Q: The target is a TIGR01244 family phosphatase from Pseudomonadota: MSFQQLSSNFAVAGQISVEDLTPIAQAGFKSIICNRPDNEGPDQTNFSIIENAAKALGLQTRYLPAISGQVSSDHGHAMALLLKELPGPVLAYCRSGARSTNIWQLAQQSDSL

The starting binder is a nanobody, numbered sequentially along its chain: QVQLVETGGGSVQAGDSLTLSCAASERTDIISVYGWYRQVPGKEREPVAALYRRIGATNYADSVEGRFTISRDNAKNTMYLRMSSLKPEDTAVYYCAALELDPSGRVYLYWGQGTQVTVSS

Here is the predicted structure of the unmutated complex.
């Protein structure tokens, strides 16, 4: 699996599977944020499956879904709060990583907490 | 779901103190972060203070640090923002926010309706 580093503590990826979780943990990530709504695509591993498997590896997970084309300032505010609460480094994912990137950019604009 | 209601806004003079309250309509044991934000007309909503319940931390915007204090009263499901040494620059609509985390890890962000604070010089 591949990911794109956006900062020293934050990276984005496209859709992940359960098999990706061990490499993700080995890369040093401590938390995962899912930005992809469940049941968006036919081959998608839905969030509860990722959450259950990630727990066994000591990874924290959060579900902050954004419908494609509907990323808003509220997603940014929620992301900013999550990034302070969660142990880093953090990996966020959606279908391609684009929504996760957009949400992260919004979080940086509202950031000071 | 959770409803948030702010009270305590008003008009005061520079140097005065005000305390804002934010009452939550339902049990608050699933709220992971309490926040105060503010908005000046024509500008974006900006963060003021946050209380991170799960990690036991409070953080403040640089512009209010040392002057504002966020706290909560579990018995009353109420969060507070004590604002002292108020400045005209603190004039804004103040919103409380709550980041709810359900048992499956789903995140919800709730906003109150806002309360006006006006600080005259």
């Amino acid at each position: 699996m591949s990911f794109q580093q956006l900062s020293s503590n934050f990276a984005v990826a496209g859709q992940i599977s359960v098999e990706d979780l061990t490499p993700i943990a080995q890369a040093g990530f401590k938390s995962i944020i899912c930005n992809r709504p469940d049941n968006e695509g036919p081959d998608q591993t839905n969030f509860s499956i990722i959450e259950n498997a990630a727990k066994a590896l000591g990874l924290q997970t959060r579900y902050l879904p954004a419908i494609s084309g509907q990323v808003s300032s509220d997603h940014g505010h929620a992301m900013a709060l999550l990034l302070k609460e969660l142990p880093g480094p953090v990996l966020a994912y959606c279908r391609s990583g684009a929504r996760s990137t957009n949400i992260w950019q919004l979080a940086q604009q509202s950031d000071s907490l | 779901q959770v409803q948030l209601v702010e009270t305590g806004g008003g008009s005061v003079q520079a140097g005065d103190s005000l305390t804002l309250s934010c009452a939550a309509s339902e049990r608050t044991d699933i709220i992971s972060v309490y926040g105060w934000y503010r908005q000046v007309p024509g500008k974006e909503r900006e963060p003021v203070a946050a209380l991170y319940r799960r990690i036991g931390a409070t953080n403040y915007a640089d512009s209010v640090e040392g002057r504002f204090t966020i706290s909560r009263d579990n018995a009353k499901n109420t969060m507070y923002l004590r604002m002292s040494s108020l400045k005209p620059e603190d004039t804004a609509v103040y919103y409380c926010a709550a980041l709810e985390l359900d048992p499956s890890g789903r995140v919800y962000l709730y906003w109150g309706q806002g309360t006006q604070v006006t600080v005259s010089s």

Where do they meet?

A: On a target helix bearing Asp74, His77, Ala78, Leu81, Leu82, Lys84 and Glu85, the nearby stretch from Arg62 to Leu64, and the tail around Leu113. All structures here, and all judgments of stronger, weaker or unchanged binding, come from computation rather than measurement. Each step alters the parent, the best design so far. Substituted residues are the binder's, and their partners are the target's.

Q: Leu109 in CDR3 rests on Asp74, His77 and Ala78. Does glycine in its place sacrifice predicted binding strength?

A: Yes, a great deal. No reliable pose emerges, probably because glycine leaves that part of the helix uncovered.

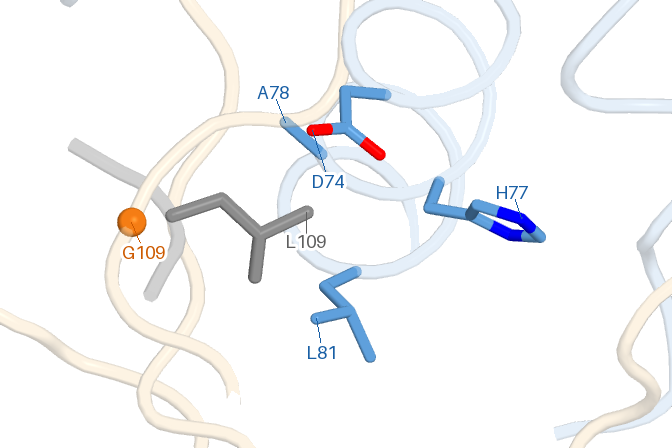
Glycine in place of Leu109 (old side chain gray, new orange, target blue), overlaid on the parent's pose near Asp74, His77 and Ala78. Dashes in these pictures mark polar contacts in a single prediction; the text counts only contacts that most of the models share.

Q: Tyr52 in CDR2 contacts Leu81, Lys84 and Glu85 and hydrogen-bonds to the Leu113 backbone. Leu99 in CDR3 covers Ala78, Leu81 and Leu82. How is thermodynamic favourability affected by histidine in place of Tyr52, lysine in place of Leu99 and phenylalanine in place of Leu109?

A: It is predicted to drop sharply, leaving the pose uncertain. Burying lysine's charge among nonpolar residues is one plausible cause.

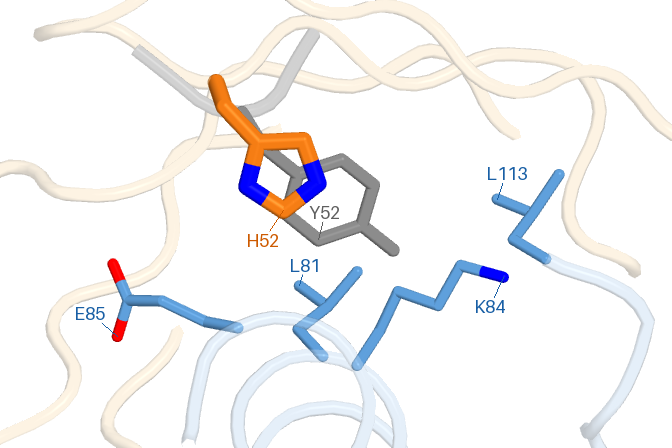
Histidine in place of Tyr52, overlaid on the parent's pose near Leu81, Lys84 and Glu85.

Q: Val33 in CDR1 touches Leu81. Would ordering threonine in its place give me a better binder?

A: Yes, better in the prediction, and it becomes the parent. Similarly shaped threonine still touches Leu81. Binder Arg106 gains contact with Pro65, while binder Ser32 and Tyr52 lose hydrogen bonds to Glu85 and Leu113. These shifts don't clearly explain the gain.

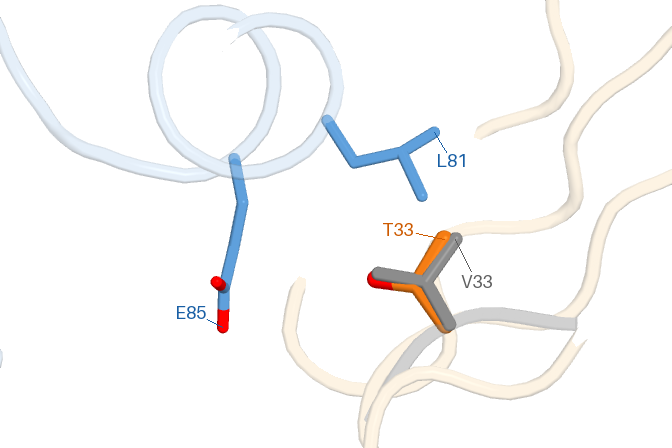
Threonine in place of Val33, beside Leu81 and Glu85.

Q: Ser32 grazes Glu85, and Arg54 forms a salt bridge with it while lying near the like-charged Arg62. Does binding get worse or better with tyrosine in place of Ser32, arginine in place of Tyr52, asparagine in place of Arg54 and histidine in place of Leu99?

A: Much worse, the model suggests, with no dependable pose. Polar replacements at 52 and 99 may suit the helix's leucines poorly.

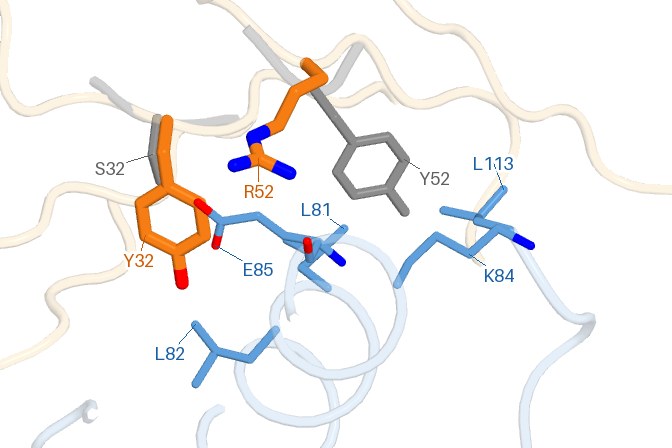
Arginine in place of Tyr52 and tyrosine in place of Ser32, overlaid on the parent's pose near Leu81, Lys84 and Glu85.

Q: Ile55 in CDR2 only brushes Lys84 and Glu85. Does lysine in its place sacrifice strength?

A: Yes, the predicted loss is large. The lysine finds no lasting partner, binder Tyr52 loses Leu81, and binder Arg54 leaves both Glu85 and Arg62. The loop may sit differently in this parent.

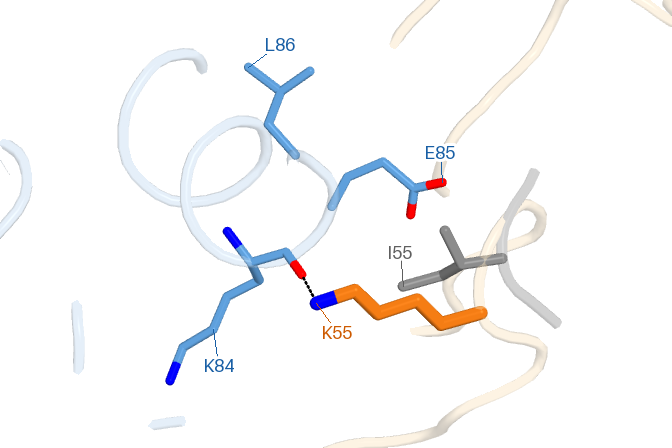
Lysine in place of Ile55, near Lys84 and Glu85.

Q: Asn59 in CDR2 contacts Lys84 and hydrogen-bonds to Leu113. Val107 in CDR3 lies against Arg62, Leu64 and Leu82, pairing backbones with Tyr63. What happens to favourability with tyrosine in place of Thr33, aspartate in place of Tyr52, glycine in place of Asn59 and phenylalanine in place of Val107?

A: Computed favourability falls steeply, and no convincing pose remains. The new rings may crowd the interface, and aspartate could repel Glu85.

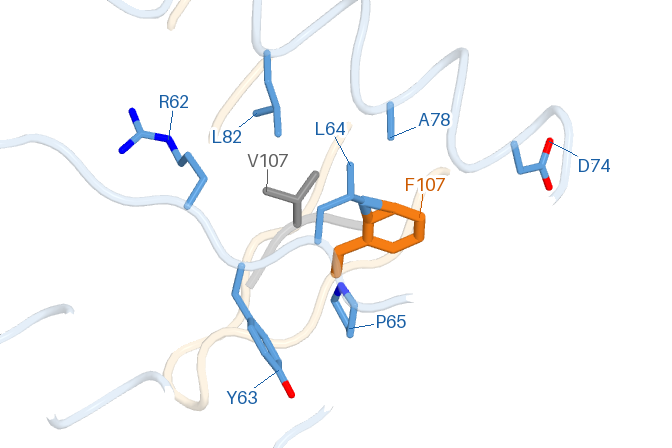
Phenylalanine in place of Val107, near Arg62, Leu64 and Leu82.

Q: Leu101 in CDR3 leans on Arg62. Would phenylalanine in place of Tyr52, lysine in place of Ile55 and valine in place of Leu101 give me a better binder?

A: Yes, a better predicted binder, and all three carry forward. Phe52 holds Lys84 and Glu85, Val101 keeps Arg62, and binder Val107 gains contact with Tyr63, though binder Arg54 loses its salt bridge. Lys55 now hydrogen-bonds to the Lys84 backbone and lies against the oppositely charged Glu85. Lysine alone did badly, so its value apparently depends on the accompanying changes.

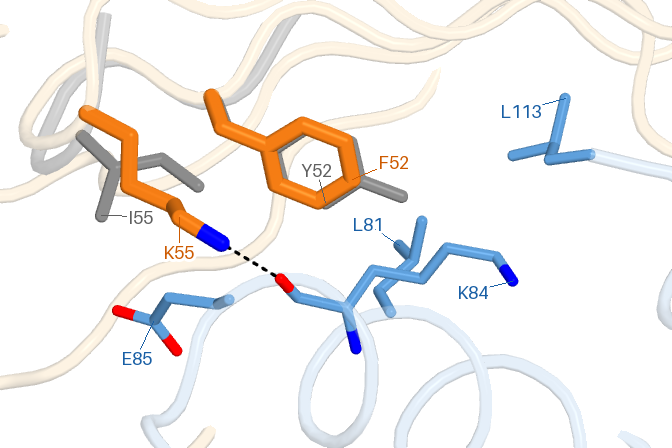
Phenylalanine in place of Tyr52 and lysine in place of Ile55, beside Lys84 and Glu85.

Q: Arg54 now just grazes Glu85. In CDR3, Ser104 brushes Phe47 and Glu51, and Arg106 rests on Tyr63. Is binding worse or better with glutamate in place of Arg54, arginine in place of Lys55, tryptophan in place of Ser104 and isoleucine in place of Arg106?

A: Most likely neither, by the prediction, so the parent stays. Glu54 has no stable partner, Arg55 and Trp104 only skim the target, and Ile106 keeps Tyr63. These positions seem tolerant, though effects could cancel.

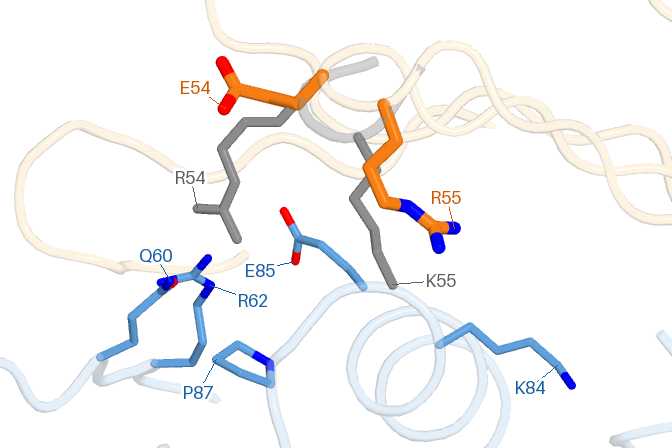
Glutamate in place of Arg54 and arginine in place of Lys55, near Arg62, Lys84 and Glu85.

Q: Ala50 in CDR2 lightly touches Leu81 and Leu113. Do serine in place of Ala50, isoleucine in place of Arg54 and tryptophan in place of Leu99 sacrifice strength?

A: Yes, predicted strength drops heavily and the pose is unresolved. Tryptophan may be too bulky for leucine's spot against Ala78, Leu81 and Leu82.

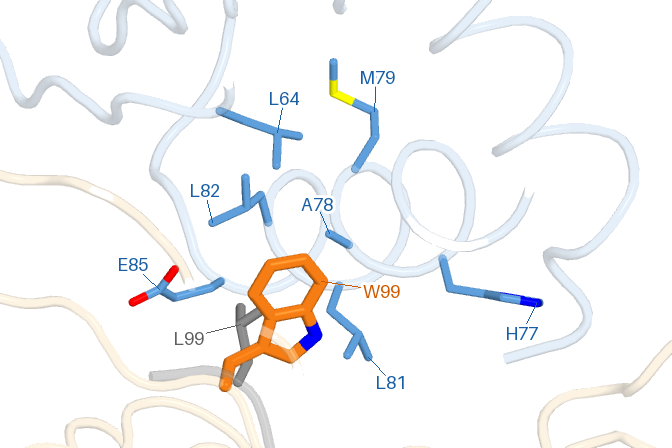
Tryptophan in place of Leu99, overlaid on the parent's pose near Ala78, Leu81 and Leu82.

Q: Gly105 in CDR3 pairs backbones with Tyr63. How does favourability respond to leucine in place of Ala50, tyrosine in place of Lys55, tryptophan in place of Gly105 and glycine in place of Arg106?

A: It goes far down in the model, with no trustworthy pose. Moving the flexible glycine along the loop might disturb that pairing.

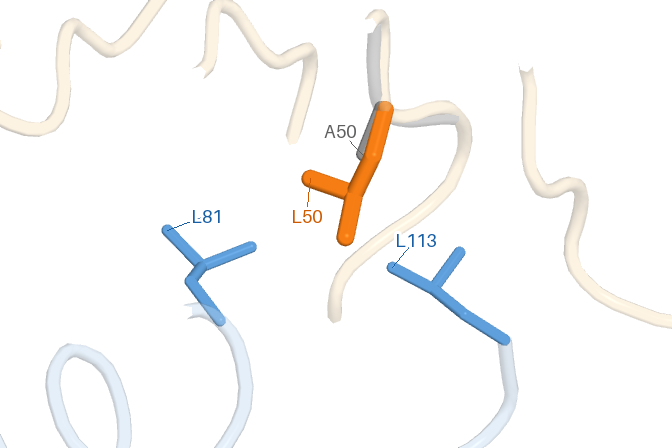
Leucine in place of Ala50, overlaid on the parent's pose near Leu81 and Leu113.

Q: Phe52 contacts Lys84 and Glu85, and Val101 contacts Arg62. Would tyrosine in place of Phe52, alanine in place of Val101 and tyrosine in place of Arg106 give me a better binder?

A: No, a worse one is predicted. All three keep their partners, Tyr106 adds Phe47, and binder Asn59 regains Leu113, so the contacts don't account for the decline.

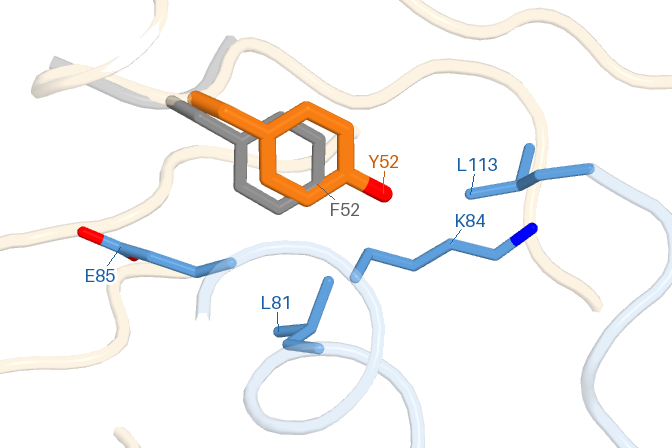
Tyrosine in place of Phe52, beside Lys84 and Glu85.

Q: Asn59 now only skims Lys84 and Leu113, while Leu109 covers Asp74 and Ala78. Is binding worse or better with methionine in place of Arg54, leucine in place of Lys55, glutamine in place of Asn59 and tryptophan in place of Leu109?

A: Far worse, as modelled, without a credible pose. Leucine cannot make lysine's side-chain hydrogen bond, and tryptophan may fit the helix poorly.

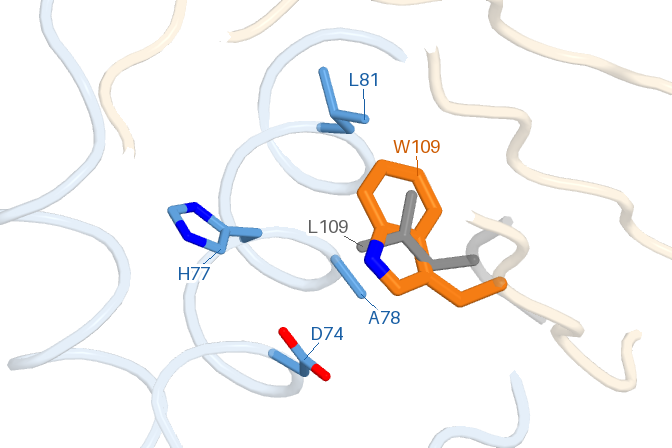
Tryptophan in place of Leu109, near Asp74, His77 and Ala78.

Q: At those same contacts, do tyrosine in place of Asn59, alanine in place of Val101 and phenylalanine in place of Leu109 sacrifice strength?

A: Yes, a large loss is expected. Yet Tyr59 settles against Lys84 and Leu113, Ala101 keeps Arg62, and Phe109 adds His77 and Leu81. More contact need not mean a better fit, and the cause is unclear.

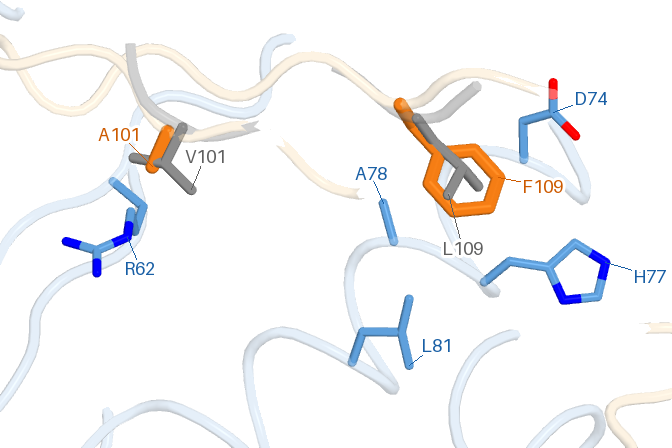
Phenylalanine in place of Leu109 and alanine in place of Val101, with Arg62, His77, Ala78 and Leu81.

Q: Arg53 in CDR2, and Asp102 and Pro103 in CDR3, have no steady partners, while Arg106 rests on Tyr63. How is favourability affected by isoleucine in place of Arg53, threonine in place of Asp102, arginine in place of Pro103 and histidine in place of Arg106?

A: Predicted favourability goes up, and all four join the parent. Only His106 steadily engages the target, contacting Phe47 and Tyr63. Its ring may suit those aromatics, but tyrosine reached both in a weaker variant, so the other substitutions may matter, perhaps through loop shape.

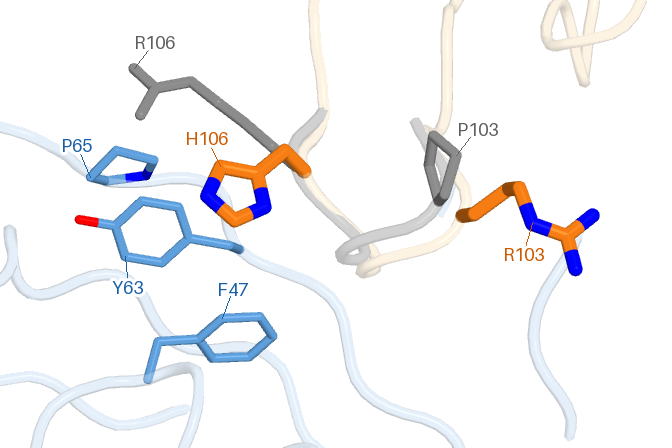
Histidine in place of Arg106 and arginine in place of Pro103, with Phe47 and Tyr63.

Q: Ser32 grazes Glu85, Arg54 lies near Arg62, and Val107 contacts Arg62, Tyr63, Leu64 and Leu82. Would tyrosine in place of Ser32, tyrosine in place of Arg54 and glycine in place of Val107 give me a better binder?

A: No, a far worse one by the calculation, with no settled pose. Glycine probably leaves a gap between the target's leucines.

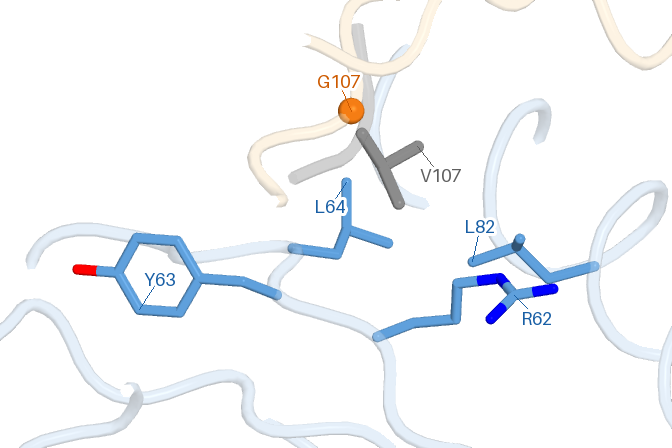
Glycine in place of Val107, overlaid on the parent's pose near Arg62, Tyr63, Leu64 and Leu82.

Q: Thr33 touches Leu81, Lys55 engages Lys84 and Glu85, and Gly105 pairs with Tyr63. Is binding worse or better with isoleucine in place of Thr33, glycine in place of Lys55 and serine in place of Gly105?

A: Much worse, the prediction says. Ile33 keeps Leu81, and Ser105 keeps the pairing, touches Phe47 and Arg62, and hydrogen-bonds to Glu51 and the Thr61 backbone. But Gly55 loses its partners and binder Phe52 loses the parent's Leu81 contact, which may outweigh those gains.

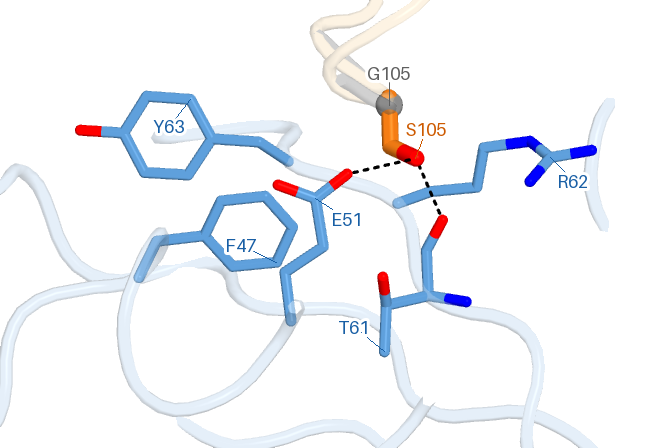
Serine in place of Gly105, beside Phe47, Glu51, Thr61 and Tyr63.

Q: Which design comes out best?

A: The one that introduced His106, predicted to bind far better than the start, with a confidently modelled interface: QVQLVETGGGSVQAGDSLTLSCAASERTDIISTYGWYRQVPGKEREPVAALFIRKGATNYADSVEGRFTISRDNAKNTMYLRMSSLKPEDTAVYYCAALEVTRSGHVYLYWGQGTQVTVSS

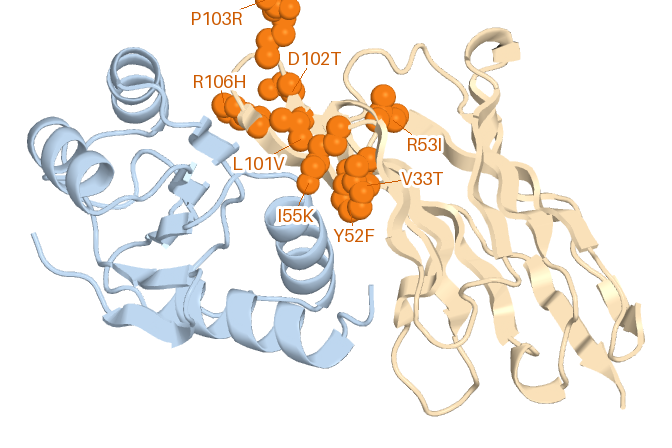
The final complex, target pale blue and binder pale orange, with side chains that differ from the start as orange spheres.

Q: What does this target want from a binder?

A: The predictions favor medium-sized nonpolar side chains at the core: binder Leu99, Val107 and Leu109, covering the helix and Leu64. Binder Gly105 and Val107 pair backbones with Tyr63, flanked by Val101 on Arg62 and His106 on Phe47 and Tyr63. Binder Thr33 meets Leu81, while Phe52 and Lys55, which arrived together, hold the helix's end at Lys84 and Glu85. The binder's untested framework residues Tyr37, Pro47 and Trp111 cover His77, Asp74 and the tail.

The predictions disfavor glycine at 109 and lysine at 55 introduced alone. Less certainly, since they came in combinations, they disfavor polar or bulky residues at 99, rings at 107 or 109, glycine at 107 and charges at 52.